Designing an antibody Fv against the transcriptional repressor TraM

The target is the transcriptional repressor TraM from Aminobacter, possibly a single domain of it. The site is a largely helical surface with neighbouring loops, offering hydrophobic, polar and charged side chains.

Target sequence: MPDDEKGYVQPEHKLVLRPIVGLTENLPKSDLEQITIQAIKTHRRLRDLAEARQDEWHAIEAGDPSAKAARSAHIVYVTAMIGMHAQQTVLSTLLDVLGYIPSVPGD

Starting antibody Fv: VH: EVQLVESGPGLVQPSQSLSITCTVSGFSPIQYDDHWVRQSPGKGLEWLGVIQVKGDTYYNAAFISRLSITKDNSKSQVFFKMNSLQPNDTAVYYCDREGVFQSSDQYWGQGTLVTVSA VL: DVLMTQSPLSLPVSLGDQASISCRSSQTLLNSKGKNLLEWYLQKPGQSPKLLIYKASYQNYGVPDRFSGSGSGTDFTLKISRVEAEDLGVYYCFQTYSYVHTFGGGTKLEIK

The predicted pose of the binder on its target:
Amino acid sequence: MPDDEKGYVQPEHKLVLRPIVGLTENLPKSDLEQITIQAIKTHRRLRDLAEARQDEWHAIEAGDPSAKAARSAHIVYVTAMIGMHAQQTVLSTLLDVLGYIPSVPGD
Amino acid sequence: EVQLVESGPGLVQPSQSLSITCTVSGFSPIQYDDHWVRQSPGKGLEWLGVIQVKGDTYYNAAFISRLSITKDNSKSQVFFKMNSLQPNDTAVYYCDREGVFQSSDQYWGQGTLVTVSA
Amino acid sequence: DVLMTQSPLSLPVSLGDQASISCRSSQTLLNSKGKNLLEWYLQKPGQSPKLLIYKASYQNYGVPDRFSGSGSGTDFTLKISRVEAEDLGVYYCFQTYSYVHTFGGGTKLEIK
Repeated sequence: MPDDEKGYVQPEHKLVLRPIVGLTENLPKSDLEQITIQAIKTHRRLRDLAEARQDEWHAIEAGDPSAKAARSAHIVYVTAMIGMHAQQTVLSTLLDVLGYIPSVPGD
Repeated sequence: EVQLVESGPGLVQPSQSLSITCTVSGFSPIQYDDHWVRQSPGKGLEWLGVIQVKGDTYYNAAFISRLSITKDNSKSQVFFKMNSLQPNDTAVYYCDREGVFQSSDQYWGQGTLVTVSA
Repeated sequence: DVLMTQSPLSLPVSLGDQASISCRSSQTLLNSKGKNLLEWYLQKPGQSPKLLIYKASYQNYGVPDRFSGSGSGTDFTLKISRVEAEDLGVYYCFQTYSYVHTFGGGTKLEIK
């Protein structure tokens, strides 16, 4: 059913992370900023990792596309992409609760 | 799902101004930059400009004298205004929303055809 | 300010052929982190552009493995290993190195 218990039609973004909203919606802004800054840093790290795994996978395919080595590198790449996209959803939820992008020290 | 819908006039007379509204539904706009792109038969895709999440704007040099991009986050709307239209401005105009943290996090509207009568 | 030159302007192919599209920029697109800020888009008739490749060589999710991007600095290539009917349309390179972004002129991939 597309409706929720209040009769709302769910928005197109059904993947809102309600447990994260619940943990954060009543935090002081300064505390939520600290949590969100760490989430930005984590997203950057996971994005960079996923790119590195793609580079490694492509290099293995170009050198010797043996089914086993290329398949293993591909699985490692997909795993890294899953982590990056999961963190992107977490970060997006935190930013919606916070309402702005906080300044990240060192930027 | 994020959805972008361009709403524009369809037909414009020469020398008139064009106003297009991009209405965005879905997640909050605070993590996205909003771009405008057009496509004409003679020139393919042309990037026109962007309004960034913090409100800064950058425009294609060929359009900077007649182009203004603004937004109203409370209405989830982005506004495109271009003055002094001529027949070679006939094109499909797109809004394109792009994530500030990952450029592959992007969403395009369906486009709106604007015809400038000859 | 950054000029993007694509070649060829039209690329007739038979289904199953390999296709190769070139893009050259007027200045380096390689940033200080070693990433080339170059994207490839496909636009099919009646559709919005769709991102295929970002940072010169990284496939967007959902893009078939037959698409690959390569190159660095000012010279970039998009390859399609086995062209399928769904691949037909106009391909554009796009630089995001400058805040003022620029598309290439496009390459139409079409049946011989």

All structures and binding effects described here are computed predictions, not measurements. Antibody residues carry the prefix H: (heavy chain) or L: (light chain), and residues without a prefix belong to TraM. Numbering runs sequentially along each chain and follows no antibody convention. Each step is compared with the parent sequence, the best design up to that point.

1. What is the effect of H:Ile30→Met / H:Phe101→Leu / H:Asp105→Arg? Prediction: The combination is severely damaging, and no reliable binding pose emerges. In the parent, H:Ile30 in CDR-H1 rests against Leu95, Gly99 and Tyr100. H:Phe101 in CDR-H3 lies against Ile40, Leu91, Leu95 and Ile101, with a backbone hydrogen bond to Arg47, while H:Asp105 only grazes Gln88. Leucine may fill this hydrophobic patch less well than an aromatic ring, but no single replacement can be blamed. The parent stays.

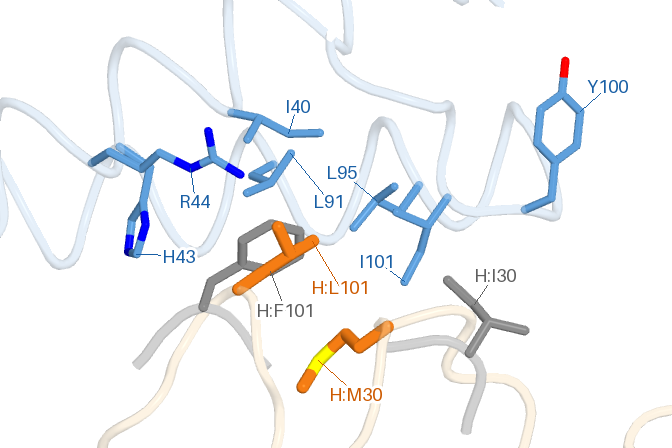
H:Phe101→Leu and H:Ile30→Met near Ile40, Leu91, Leu95 and Tyr100, with old side chains gray, new ones orange and target residues blue. In every panel, a dashed line is a polar contact in that particular model; the text counts only contacts that most of the models share.

2. How does H:Gln31→Glu / L:Tyr58→Lys / L:Gln59→Arg fare? Prediction: It is heavily damaging, leaving the placement uncertain, and is discarded. H:Gln31 in CDR-H1 normally hydrogen-bonds to Ser92 and touches Leu95. In CDR-L2, L:Tyr58 lies along Glu51, Gln54 and Asp55 and hydrogen-bonds to Asp55, whereas L:Gln59 just brushes Gln54 and Tyr77. Glutamate cannot donate a hydrogen bond and brings negative charge near Asp96, and lysine gives up the tyrosine's flat surface. Either could contribute.

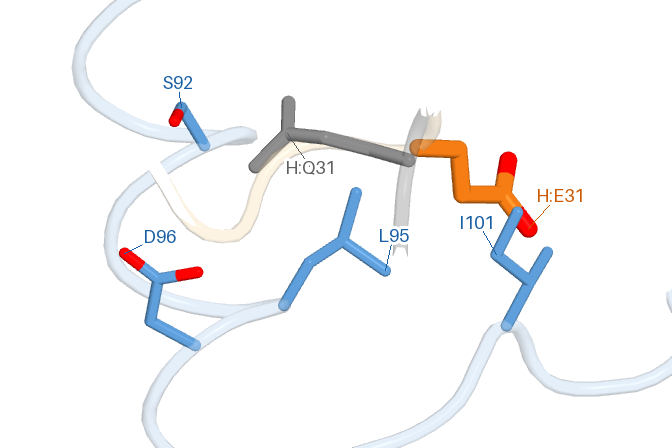
H:Gln31→Glu, laid onto the parent's pose, beside Ser92, Leu95 and Asp96.

3. What follows from H:Ile30→Tyr / L:Lys35→Asn / L:Tyr54→His? Prediction: The set is tolerated, roughly matching the parent, which is retained. H:Tyr30 keeps Gly99 and Tyr100 but loses Leu95. In CDR-L1, the salt bridge from L:Lys35 to Glu51 disappears, and framework residue L:His54 remains as marginal to Glu51 as the tyrosine. Elsewhere, L:Asp65 comes against Trp57. The lost contacts seem dispensable, unless this gain offsets them.

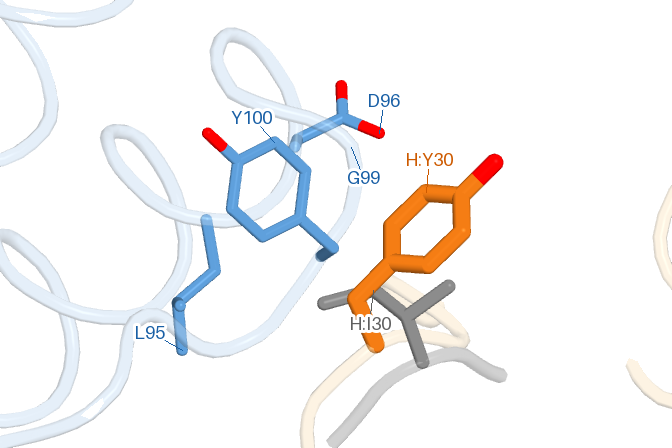
H:Ile30→Tyr beside Leu95, Gly99 and Tyr100.

4. What does H:Gln31→Glu / H:Phe101→Leu do? Prediction: The pair is severely damaging and yields no dependable pose, so it is dropped. It alters both the hydrogen-bond partner of Ser92 and the ring covering Ile40, Leu91, Leu95 and Ile101. The other replacements of steps 1 and 2 are thus not needed for a large loss, but the shares of these two remain unresolved.

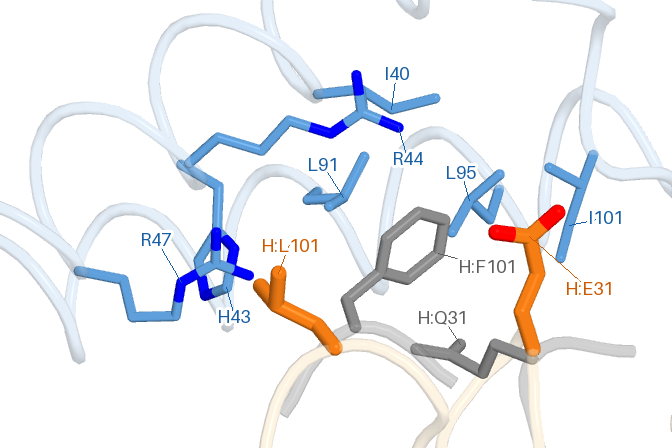
H:Phe101→Leu and H:Gln31→Glu, laid onto the parent's pose, near Ile40, Leu91, Leu95 and Ile101.

5. How does the design respond to H:Gln31→Arg / L:Tyr58→His? Prediction: Both are tolerated together, with no net change, and the parent stays. H:Arg31 preserves the hydrogen bond to Ser92 and the packing on Ser92 and Leu95. L:His58 still lies on Glu51 but hydrogen-bonds to Gln54 instead of Asp55. New hydrogen bonds join H:Ser28 to Asp96 and L:Gln59 to Gln54 through a backbone group, and L:Tyr54 settles against Glu51. Each replacement plausibly keeps what matters: a long donor at H:31 and a polar ring at L:58.

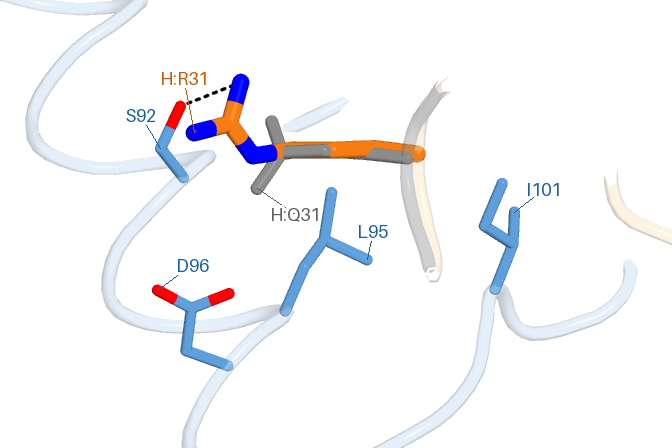
H:Gln31→Arg beside Ser92, Leu95 and Asp96.

6. What happens with L:Tyr61→Arg? Prediction: This replacement alone is severely damaging, and the antibody can no longer be placed with confidence. The parent's tyrosine, in CDR-L2, lies against His85. A flat ring suits the face of a histidine, and a flexible, charged arginine is probably a poor substitute here. The tyrosine stays.

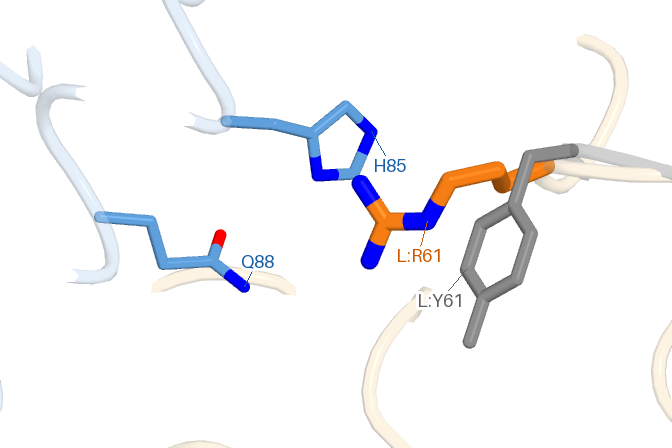
L:Tyr61→Arg, laid onto the parent's pose, near His85 and Gln88.

7. What comes of H:Asp105→Asn / L:Lys55→Glu / L:Tyr58→Asn? Prediction: The result is highly damaging, with no trustworthy pose, and is rejected. L:Lys55 in CDR-L2 normally forms a salt bridge with Glu51, despite sitting near the like-charged Arg47. Glutamate would turn that attraction to Glu51 into repulsion, and asparagine at L:58 removes the ring lying along Glu51, Gln54 and Asp55. These are likelier causes than H:105, which scarcely reaches Gln88, though none is isolated.

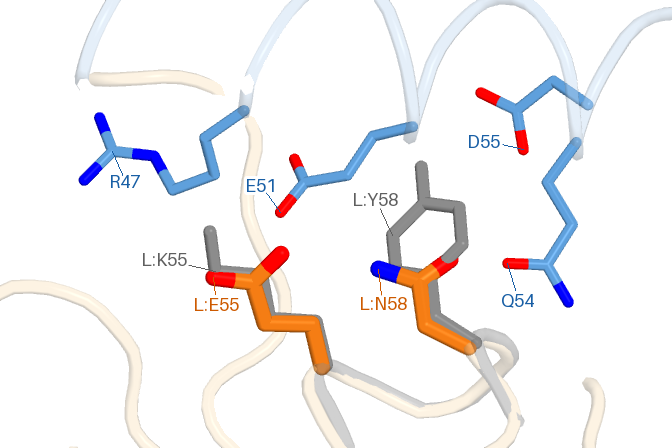
L:Tyr58→Asn and L:Lys55→Glu, laid onto the parent's pose, near Arg47, Glu51, Gln54 and Asp55.

8. What is the effect of H:Glu98→Trp / L:Gln59→Ser? Prediction: The pair is advantageous and enters the parent sequence. Position H:98 in CDR-H3 has no lasting target contact before or after. L:Ser59 grazes Gln54 and Tyr77, as glutamine does, and now Met81 too. The clear gain is at H:Val2, which packs against Glu12 and forms a hydrogen bond with it, backbone to backbone. The benefit may be indirect, through a small change in seating, and cannot be assigned to either replacement.

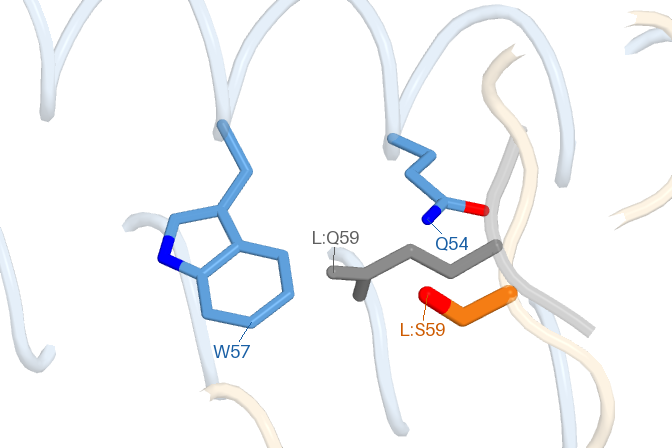
L:Gln59→Ser near Gln54 and Trp57.

9. How does H:Gln31→Leu fare? Prediction: It is severely damaging, with no reliable pose, so glutamine stays. In the current parent, H:Gln31 hydrogen-bonds to Asp96 and to both the side chain and backbone of Ser92, and packs on Ser92 and Leu95. Leucine could supply packing but none of those bonds. The position appears to need a donor, which also fits the tolerance of arginine and the losses in variants carrying glutamate.

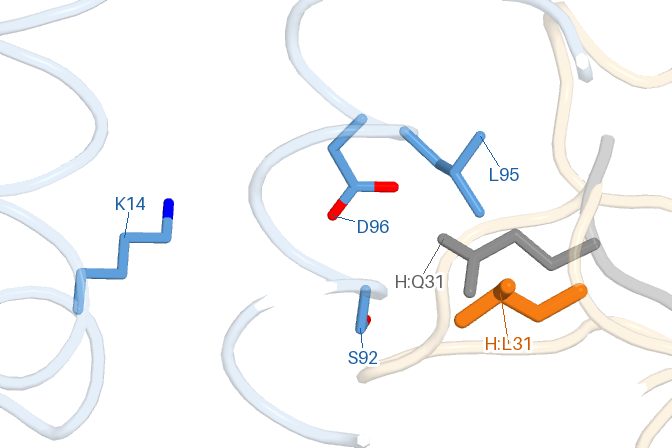
H:Gln31→Leu beside Ser92, Leu95 and Asp96.

10. What follows from H:Ser28→Lys / H:Tyr107→Asn / L:Ser59→Thr? Prediction: The set is damaging and is not kept. Some contacts grow: H:Lys28 in CDR-H1 packs on Asp96, which serine only skims, L:Thr59 gains a backbone hydrogen bond to Gln54, and H:Val53 meets Ile101. However, H:Asn107 in CDR-H3 loses the tyrosine's contact with Glu12, H:Val2 also leaves Glu12, and H:Ile30 leaves Tyr100. L:Asp65 moves near the like-charged Glu61. The weakened hold on the Glu12 loop may help explain the loss.

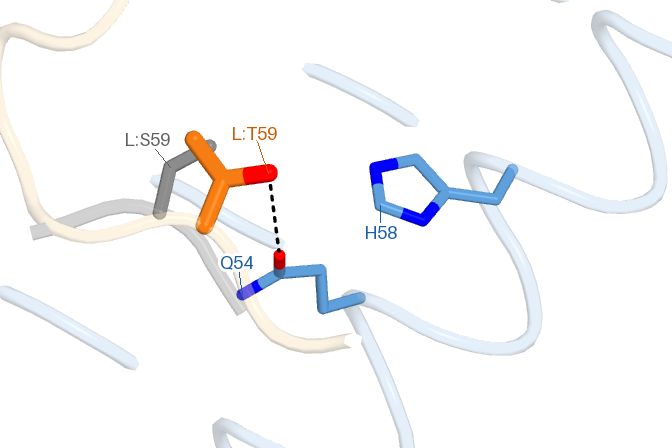
L:Ser59→Thr near Gln54 and His58.

11. What does L:Tyr97→Leu / L:Ser98→Asn / L:Tyr99→Asn do? Prediction: Together these are advantageous, and all are carried forward. None of these CDR-L3 positions holds a steady target contact in either version. Across the Fv, H:Gln102 gains a hydrogen bond to His85 and packing on Gln88, while H:Tyr107 slips off Glu12. CDR-L3 usually abuts CDR-H3, so the replacements may act by repositioning that loop, though their separate roles are unknown.

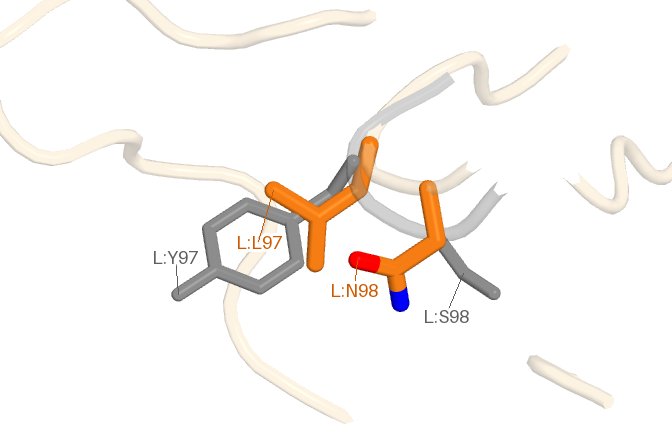
L:Tyr97→Leu and L:Ser98→Asn, with no target residue close enough to be drawn.

12. What happens with H:Phe27→Met? Prediction: The replacement is advantageous and joins the parent sequence. Both phenylalanine and methionine at this CDR-H1 position merely brush Lys14, so the contacts do not explain the gain. A more flexible side chain might let the loop settle better, but that is conjecture.

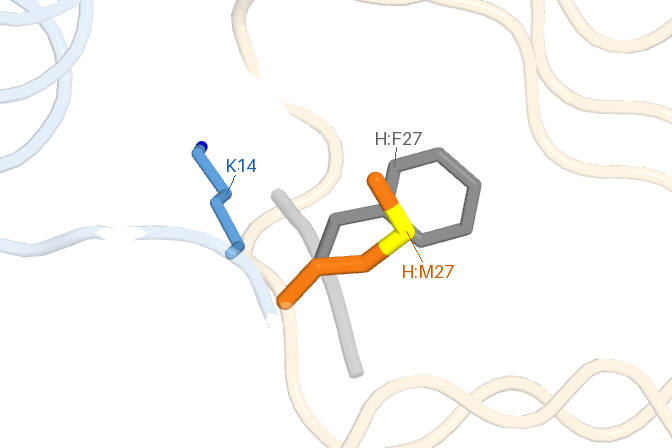
H:Phe27→Met near Lys14.

13. How does the design respond to H:Phe101→Arg / H:Tyr107→Met / L:Lys35→Asp? Prediction: The combination is severely damaging, gives no credible pose and is discarded. Arginine puts a charge where the ring covers Ile40, Leu91, Leu95 and Ile101. Methionine replaces a tyrosine that, in this parent, again lies on Glu12. Aspartate swaps a salt bridge to Glu51 for likely repulsion, a harsher change than the neutral asparagine of step 3. Any of them could contribute.

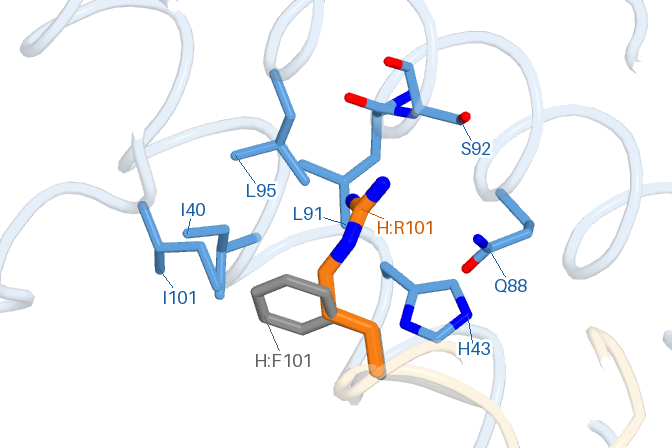
H:Phe101→Arg, laid onto the parent's pose, among Ile40, Leu91, Leu95 and Ile101.

14. What comes of H:Tyr107→Glu? Prediction: On its own it is damaging, so tyrosine stays. The contact with Glu12 vanishes, as with asparagine in step 10, and H:Gln102 loses its hydrogen bond to His85. A new bond from H:Ser28 to Asp96 does not make up the difference. The ring probably supports both the Glu12 contact and the shape of CDR-H3, and an acid near Glu12 may add repulsion.

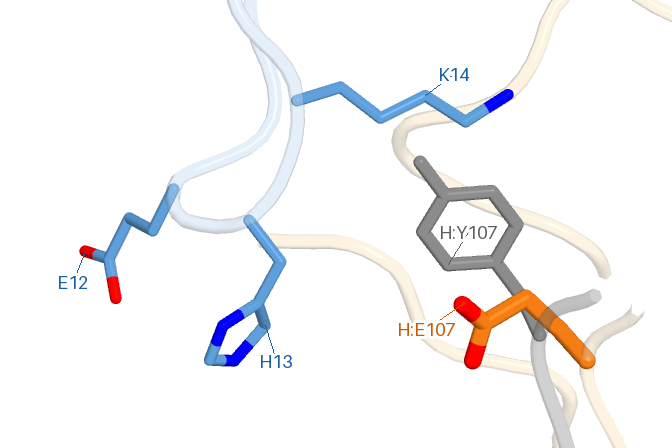
H:Tyr107→Glu near Glu12, His13 and Lys14.

15. What is the effect of H:Gln31→Arg / H:Phe101→Leu / H:Asp105→Arg? Prediction: The set is severely damaging, and the parent stands. The pose shifts. H:Arg31 forms a salt bridge with Asp96 and packs on Ser92, Leu95 and Ile101, but lacks the hydrogen bonds to Ser92. H:Leu101 keeps only Ile40 and Leu95, and H:Arg105 loses aspartate's faint contact with Gln88. Although H:Val100 reaches Ile101, H:Ile30 leaves Leu95 and H:Gln102 loses its bonds to His43 and His85. Since H:Arg31 is tolerated in step 5, suspicion falls on the other replacements, particularly H:Leu101, which appears only in severely damaged variants.

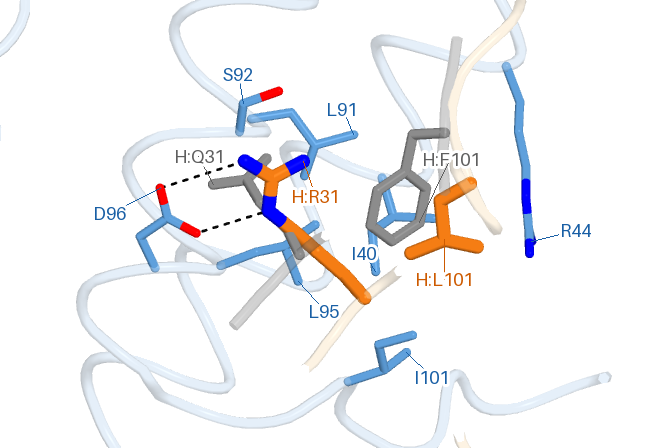
H:Gln31→Arg and H:Phe101→Leu near Ile40, Leu91, Ser92, Leu95, Asp96 and Ile101.

The best design is the one from step 12, carrying H:Phe27→Met / H:Glu98→Trp / L:Gln59→Ser / L:Tyr97→Leu / L:Ser98→Asn / L:Tyr99→Asn. It is predicted to be far better than the start, with a confidently modelled interface.

Final sequence: VH: EVQLVESGPGLVQPSQSLSITCTVSGMSPIQYDDHWVRQSPGKGLEWLGVIQVKGDTYYNAAFISRLSITKDNSKSQVFFKMNSLQPNDTAVYYCDRWGVFQSSDQYWGQGTLVTVSA VL: DVLMTQSPLSLPVSLGDQASISCRSSQTLLNSKGKNLLEWYLQKPGQSPKLLIYKASYSNYGVPDRFSGSGSGTDFTLKISRVEAEDLGVYYCFQTLNNVHTFGGGTKLEIK

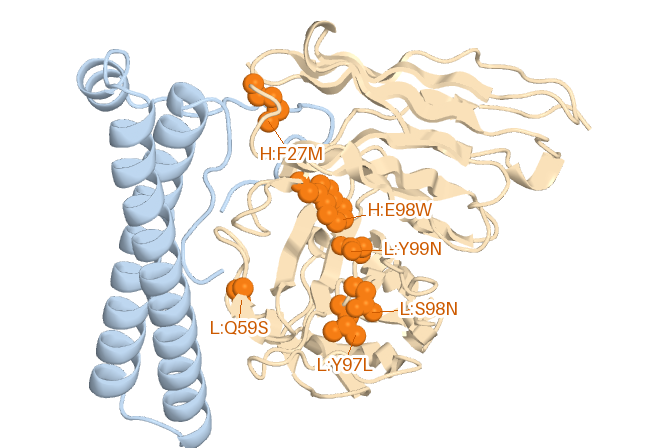
The final complex, with TraM pale blue, the antibody pale orange and side chains that differ from the start as orange spheres.

Against TraM, the predictions favor a large aromatic residue at H:101 for the Ile40, Leu91, Leu95 and Ile101 patch, although that position is never changed alone. They favor a long hydrogen-bond donor at H:31 for Ser92 and Asp96, and tyrosines at L:61 for His85 and H:107 for Glu12. The acidic stretch around Glu51 and Asp55 appears to suit a polar ring at L:58 and lysine at L:55. In the final model, H:Gln102 also bonds to His43 and His85, and H:Glu1 and H:Val2 hold His13 and Glu12. Positions H:30 and L:35 allow some variation.

The predictions argue against leucine at H:31, arginine at L:61 and glutamate at H:107. Less certainly, they disfavor shrinking or charging H:101 and placing acids opposite Glu51 or Asp96. Every predicted gain comes from positions with little or no direct target contact, so the favored approach is to preserve the main contacts and vary the residues around them.